# Shaping a minibinder against a DJ-1 family protein

The target is a DJ-1 family protein from Spirochaetota.

Target sequence: MKTAVILFENLEEIEAFTQIDLLRRAGIQVDTYGYKNKKLTGSHKIVFESDFVFKKSSDIHPEDYHALILPGGKGVYDLVDEKPVLEVIQNFKFSEKIIFAICAAPLLLDKADVLDSKSYTCYPGTDLKMKNKLKEKSKTVKNGNIITAEGIGSAIEGALLLIEMLLGKNKKEEIAKQIVYY

Starting binder sequence: GLSPLERYEAAKREYLAAVRRRAEHRARAPGLSPEARRRRDSIDRKLLDEMLARLNELAPAVIAYERAQ

This is the structural model for those sequences.
Amino acid sequence: MKTAVILFENLEEIEAFTQIDLLRRAGIQVDTYGYKNKKLTGSHKIVFESDFVFKKSSDIHPEDYHALILPGGKGVYDLVDEKPVLEVIQNFKFSEKIIFAICAAPLLLDKADVLDSKSYTCYPGTDLKMKNKLKEKSKTVKNGNIITAEGIGSAIEGALLLIEMLLGKNKKEEIAKQIVYY
Amino acid sequence: GLSPLERYEAAKREYLAAVRRRAEHRARAPGLSPEARRRRDSIDRKLLDEMLARLNELAPAVIAYERAQ
């Protein structure tokens, strides 16, 4: 079971690292891909390095992965017109992989035209820029292979839902107890 | 004071205005020199920060309005 995480300048650290941490805790291989750079700085000044770098969509092979993970943060707004990023999202969608996007990141799904007619959630107000107007009030929304989460306050719930989709309900409950989620 | 709907609509107007200002800047042709491109990027960064500040004010107004439904 393998997942790919897109890392970028000015991402929301908690959103990104919650997914990485909890997926790895569940025994899932997590490969992190820095957009253009390996060394990156998050929106709250945490400096980190990704496992790999990508500059074009062909640098990430969706057939190697079961899911793509898109953290949020103000850096999302620097990605909305970046073809390499949008194409990665499209490639994962067309390969029928799971896609998780949190906070502002659902805007990237909308820009990549992969939301179709599916409902979603996002950081409140972000939906005003989106073509898709089917934003739900929920902290998390699962619609087929697409999971969206509202923001930092739903990062753990989002990771647990992703673990359930990848490894099943028993593993989700095991991890939830282990991290004292209840 | 303002109702949840009135607060939401005011915050929405301010946010959408900031969105328009940034979009108008980004629609202008970039200059040819590295210095012109740096100035364009600096202005874009400021407009983005202003837009996100309006979004941070809008988010609680959305939540409050939704709860009033």

Every structure and binding effect described here is computed, not measured.

## Around the target's Lys129, Lys74 and Tyr123

If we swap the binder's valine 19 to glutamate and leucine 32 to valine, should we expect an improvement? Val19 rests against the target's Lys129, while Leu32, in a loop, makes no lasting contact. Yes, better binding is predicted, and this design becomes the template. Glu19 keeps the packing and adds a salt bridge to Lys129. Val32 stays uninvolved, so the new charge pair is the likelier cause.

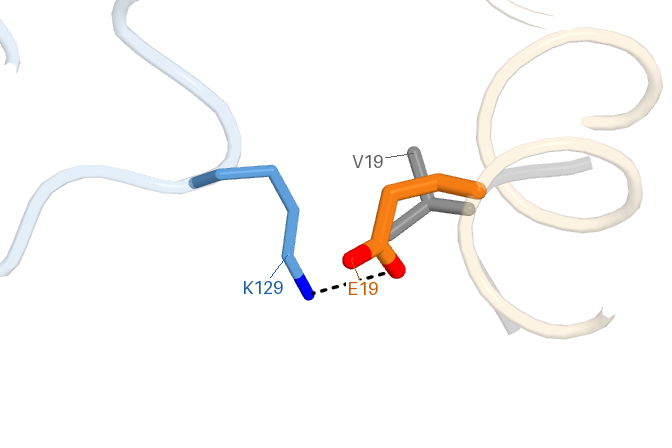
Valine 19 to glutamate beside Lys129, with the old side chain gray, the new one orange and target residues blue. Each close-up shows one of several predicted models, with close polar atoms joined by dashes; the description keeps to bonds found in a majority of the models.

Should we prioritize arginine 45 to tyrosine with leucine 52 to valine? Arg45 forms a salt bridge with the target's Asp78, and Leu52 packs against its Lys74 and Tyr77. There is no particular reason to: predicted binding is about the same, so the template stays. Tyr45 only grazes the target, Val52 keeps just Lys74, and the binder's Arg26 loses its bridge to the target's Asp81. Either these contacts are dispensable or the swaps offset each other.

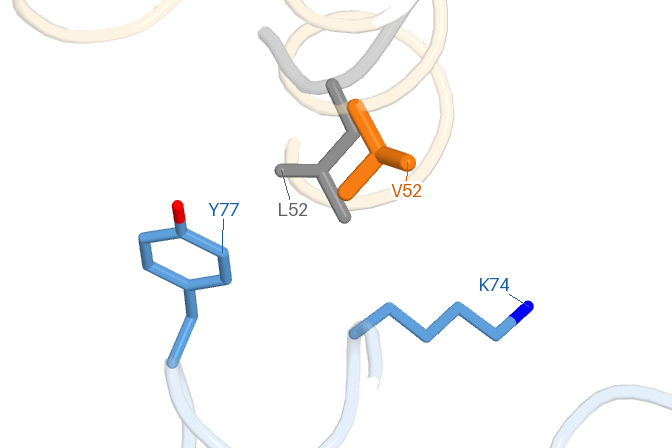
Leucine 52 to valine near the target's Lys74 and Tyr77.

Is tyrosine 15 to phenylalanine with asparagine 56 to aspartate a gain or a loss? Tyr15 lies against the target's Leu128 and Lys129, and Asn56 hydrogen-bonds to its Tyr123. The model suggests a loss. Phe15 holds only Leu128, and Asp56 hardly reaches Tyr123. Either lapse could be responsible, although the binder's Leu55 does pick up the target's Tyr77.

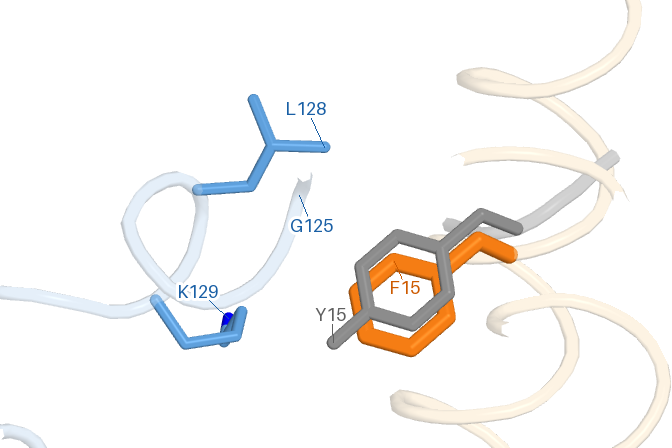
Tyrosine 15 to phenylalanine near the target's Gly125, Leu128 and Lys129.

Which is predicted to bind more strongly, the template or a design with tyrosine 15 to glutamate and leucine 58 to glycine? Tyr15 covers the target's Leu128 and Lys129, and Leu58 its Gly125. The template is predicted to be far stronger, and the variant cannot be placed reliably. Both swaps remove nonpolar surface, and glycine may also loosen the binder's second helix.

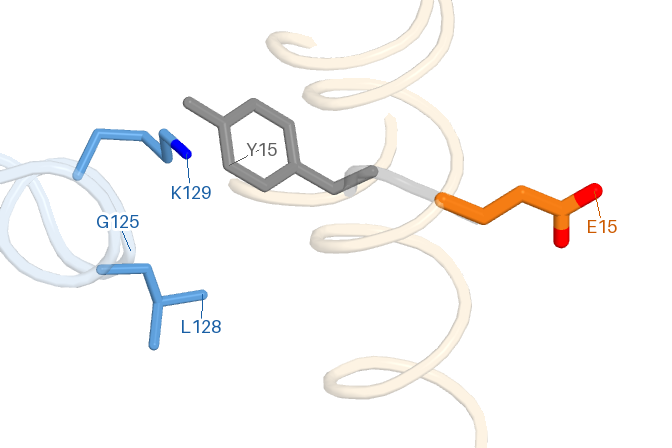
Tyrosine 15 to glutamate, laid onto the template's pose, near the target's Gly125, Leu128 and Lys129.

## The target's acidic residues and Pro124 loop

What should we expect from arginine 22 to glutamate with arginine 26 to leucine? These arginines form salt bridges with the target's Asp78 and Asp81, respectively. Much weaker binding is predicted, with no trustworthy pose. Neither replacement can pair with an aspartate, and Glu22 would plausibly repel Asp78.

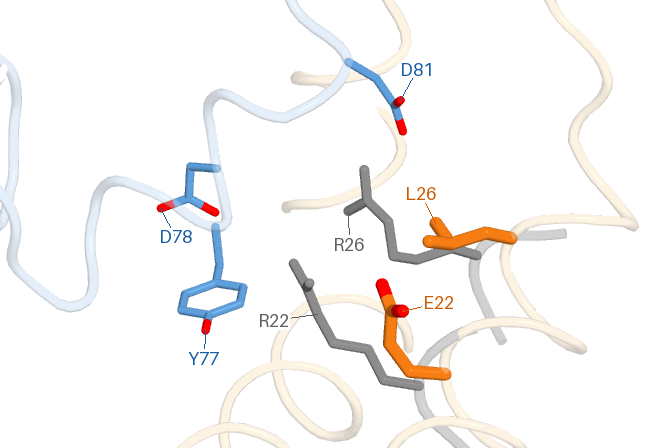
Arginine 22 to glutamate and arginine 26 to leucine near the target's Tyr77, Asp78 and Asp81.

Is predicted binding impaired by alanine 59 to tyrosine? Ala59 sits against the target's Tyr123 and Pro124. Yes, severely in the model, which finds no convincing arrangement for the pair. This lone swap suggests that the helix lies too close to the target's loop to admit a large ring.

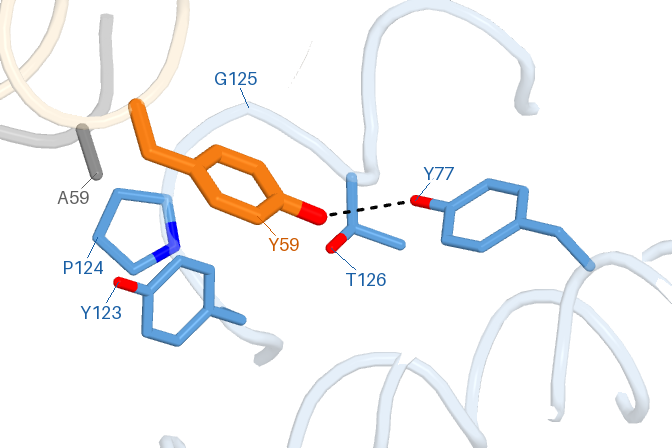
Alanine 59 to tyrosine near the target's Tyr77 and Tyr123 through Thr126.

If we combine alanine 59 to tyrosine with glutamate 35 to aspartate, should the binder improve? Ala59 meets the target's Tyr123 and Pro124, whereas Glu35 has no stable partner there. No, expect a steep decline and again an uncertain pose. Tyr59 does as much by itself, so crowding remains the likely explanation.

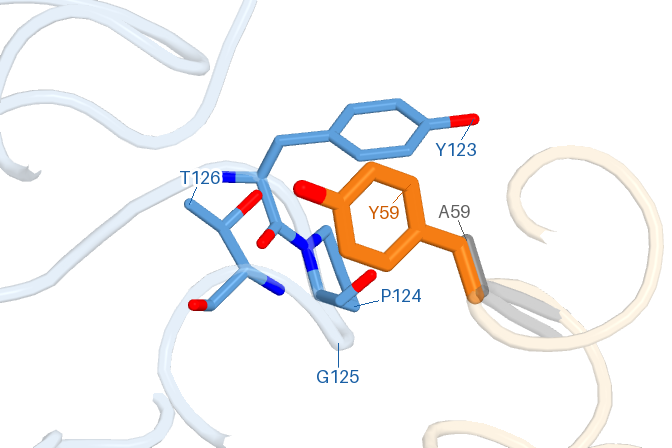
Alanine 59 to tyrosine, overlaid on the template's pose, beside the target's Tyr123 through Thr126.

## The two helices at Lys129, Tyr77 and Tyr123

Should we prioritize arginine 7 to glutamine with glutamate 19 to valine? Arg7 makes no consistent contact, while Glu19 pairs with the target's Lys129. No, predicted binding falls. Gln7 is also uninvolved, and Val19 packs against the lysine without a salt bridge. This mirrors the first design and strengthens the case for an acid at position 19.

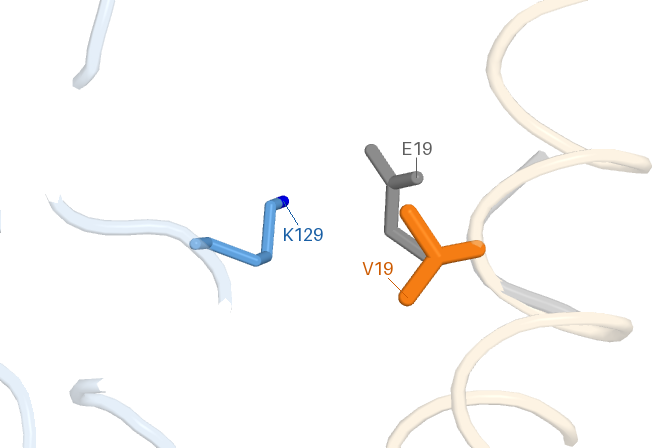
Glutamate 19 to valine beside the target's Lys129.

Would you call leucine 52 to alanine a gain or a loss? Leu52 touches the target's Lys74 and Tyr77. It is a predicted gain, and this design becomes the template. Ala52 keeps only Lys74. The binder's Leu55 now meets Tyr77 as its Leu48 lets go, and its Arg26 loses the bridge to the target's Asp81. A smaller side chain may let the helix settle more comfortably, though valine brought no net benefit alongside Tyr45.

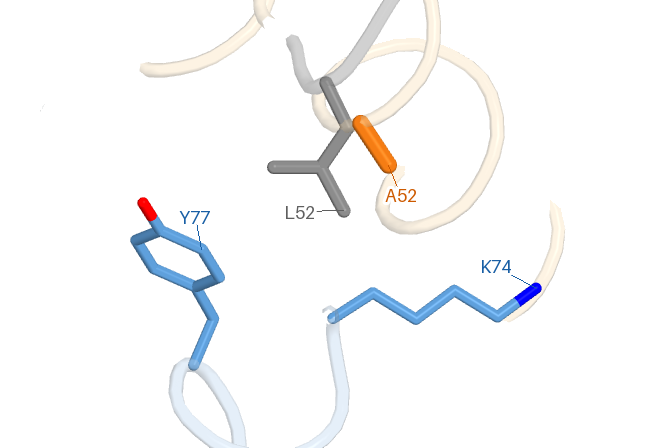
Leucine 52 to alanine near the target's Lys74 and Tyr77.

How does arginine 39 to glutamate with asparagine 56 to aspartate rank against the template? Arg39 has no regular contact, and Asn56 hydrogen-bonds to the target's Tyr123. They look equivalent in the model, and the template stands. Glu39 stays free, and the binder's Tyr15 slips off the target's Lys129. This time Asp56 keeps the hydrogen bond, so aspartate's fit seems to depend on its surroundings.

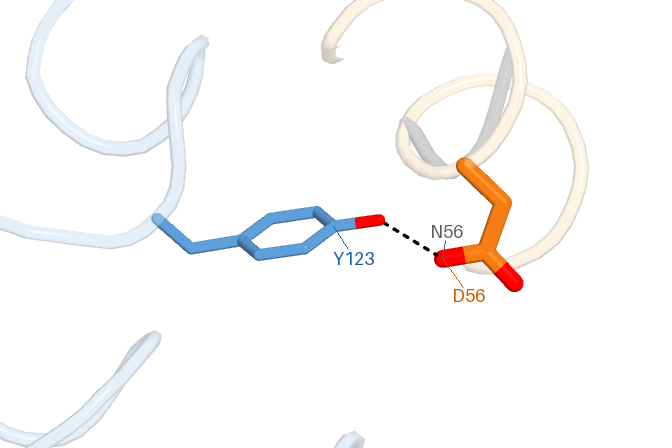
Asparagine 56 to aspartate beside the target's Tyr123.

What is the expected outcome of glutamate 19 to aspartate with arginine 39 to glutamate? Glu19 bridges to the target's Lys129, and Arg39 has no steady partner. Computed binding is essentially unchanged, so neither swap is kept. Asp19 preserves both packing and bridge, while the binder's Tyr15 again loses Lys129. Apparently either acid can reach this flexible lysine.

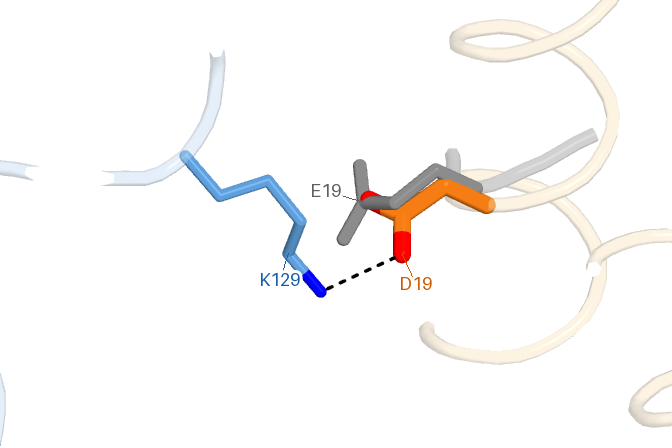
Glutamate 19 to aspartate beside the target's Lys129.

## The target's Lys74 to Asp78 stretch

Is modelled binding impaired by tyrosine 15 to leucine with arginine 22 to glutamine? Tyr15 contacts the target's Leu128 and Lys129, while Arg22 pairs with its Asp78 and hydrogen-bonds to its Tyr77 backbone. Yes, the predicted damage is large, and no dependable pose emerges. Losing the flat ring, the positive charge or both could explain it.

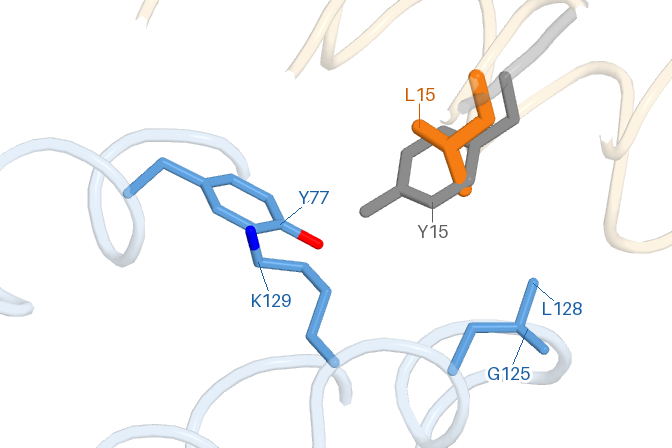
Tyrosine 15 to leucine near the target's Tyr77, Gly125, Leu128 and Lys129.

If we introduce arginine 45 to lysine and leucine 48 to tyrosine, should we expect improvement? Arg45 bridges to the target's Asp78, and Leu48 leans on its Lys74. No, expect a sharp decline. Tyr48 packs against Lys74 and Asp78 and hydrogen-bonds to the target's backbone at Lys74 and Gly75. But Lys45 finds no partner, and the binder's Asp49 loses its bridge to Lys74. The new contacts may not repay the lost charge pairs.

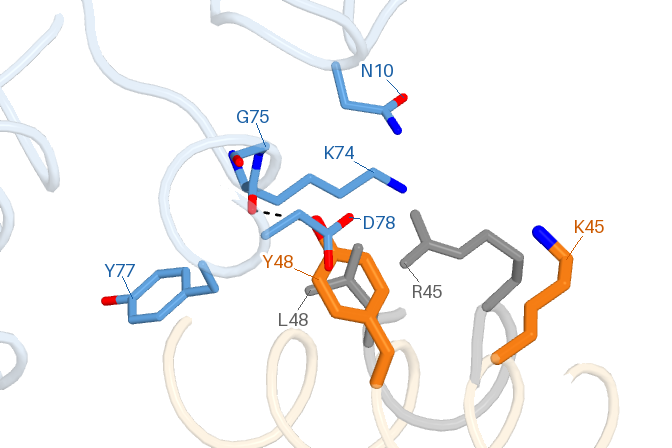
Leucine 48 to tyrosine and arginine 45 to lysine near the target's Asn10, Lys74, Gly75, Tyr77 and Asp78.

Should we prioritize tyrosine 8 to tryptophan with leucine 48 to arginine? Tyr8 brushes the target's Leu128, and Leu48 packs against its Lys74. No, computed binding drops steeply. Trp8 makes no lasting contact. Arg48 keeps Lys74 and bridges to the target's Asp78, and the binder's Arg26 regains Asp81. However, the binder's Tyr15 and Ala52 lose Lys129 and Lys74, respectively. Extra bulk at 48 may disturb the fit, though the contacts don't settle the cause.

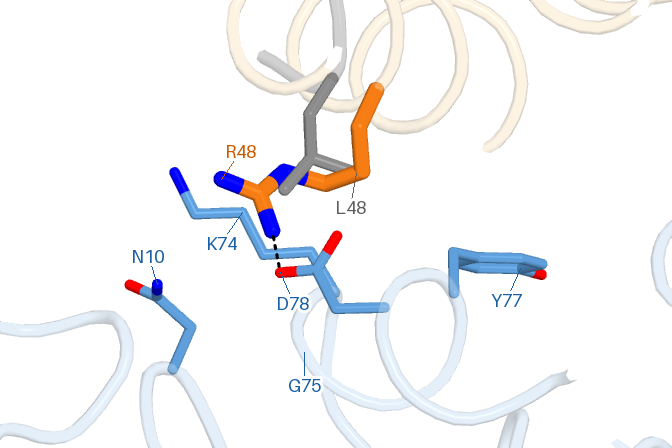
Leucine 48 to arginine near the target's Asn10, Lys74, Gly75, Tyr77 and Asp78.

## Around the target's Leu128

Is tyrosine 15 to phenylalanine with glutamate 19 to aspartate a gain or a loss? Tyr15 packs against the target's Leu128 and Lys129, and Glu19 bridges to that lysine. It is a gain in the model, and both swaps enter the template. Phe15 and Asp19 keep those same contacts, which leaves the improvement unexplained. Neither helped in its earlier pairing, so the benefit may depend on their combination or on Ala52.

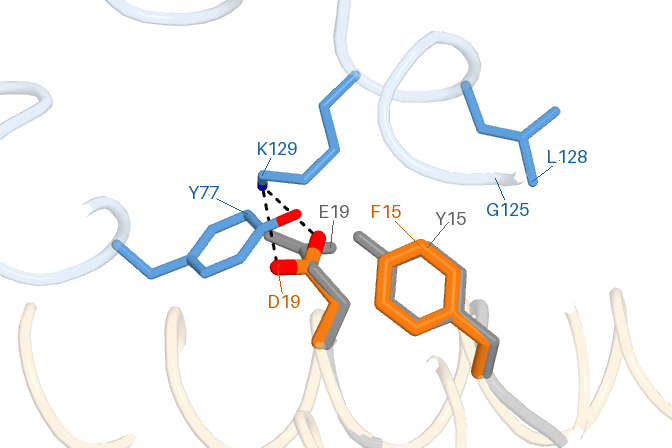
Tyrosine 15 to phenylalanine and glutamate 19 to aspartate near the target's Tyr77, Gly125, Leu128 and Lys129.

Which is expected to bind more strongly, the template or a design with phenylalanine 15 to tyrosine and arginine 45 to isoleucine? Phe15 spans the target's Leu128 and Lys129, and Arg45 pairs with its Asp78. The template, by a wide predicted margin. Tyr15 holds only Leu128, and Ile45 has no steady contact. Both losses may matter, since an earlier design gave up the Arg45 bridge without a net penalty.

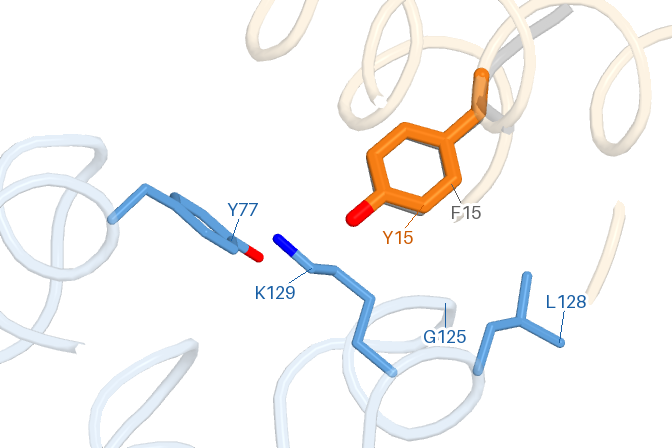
Phenylalanine 15 to tyrosine near the target's Tyr77, Gly125, Leu128 and Lys129.

What should we expect from lysine 12 to methionine with valine 62 to isoleucine? Lys12 rests on the target's Leu128, and Val62 on its Pro124. Predicted binding is much diminished. Both replacements keep those partners, but the binder's Leu58 leaves the target's Gly125. The larger Ile62 might nudge the helix away, though so small a contact change hardly explains the drop.

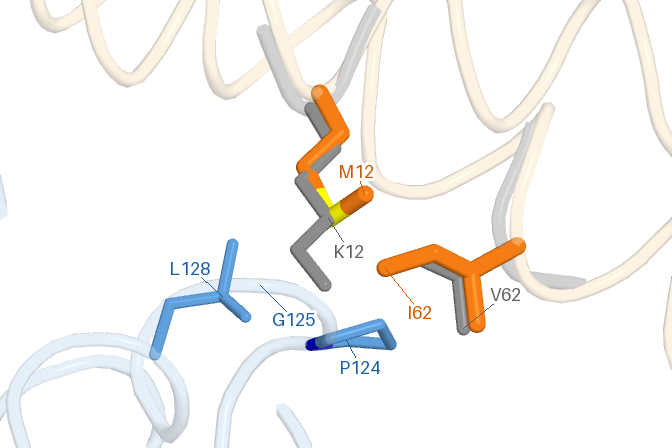
Valine 62 to isoleucine and lysine 12 to methionine near the target's Pro124, Gly125 and Leu128.

## What this target wants

The best design carries Phe15, Asp19, Val32 and Ala52. It has a confidently modelled interface and is predicted to bind far better than the starting binder.

Final binder sequence: GLSPLERYEAAKREFLAADRRRAEHRARAPGVSPEARRRRDSIDRKLLDEMAARLNELAPAVIAYERAQ

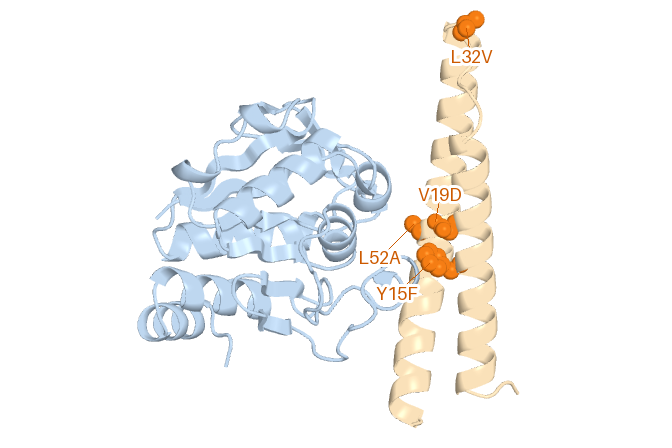
The final complex, with the target pale blue, the binder pale orange and side chains that differ from the start as orange spheres.

On the binder's first helix, the predictions favor an aromatic ring at 15 against the target's Leu128 and Lys129, an acid at 19 for Lys129, and arginine at 22 for Asp78. Phenylalanine and aspartate make the best pairing seen at 15 and 19.

On the second helix, they favor small alanines at 52 and 59, with nonpolar Leu48, Leu55, Leu58 and Val62 lining the target's Lys74, Tyr77 and Tyr123 to Gly125 loop. The binder's Arg45, Asp49 and Asn56 supply polar partners for the target's Asp78, Lys74 and Tyr123, respectively.

The clearest thing to avoid is a bulky ring at binder position 59. Evidence from paired swaps also argues against enlarging 48 or 62, putting glycine at 58, or removing the ring at 15 or the positive charge at 22.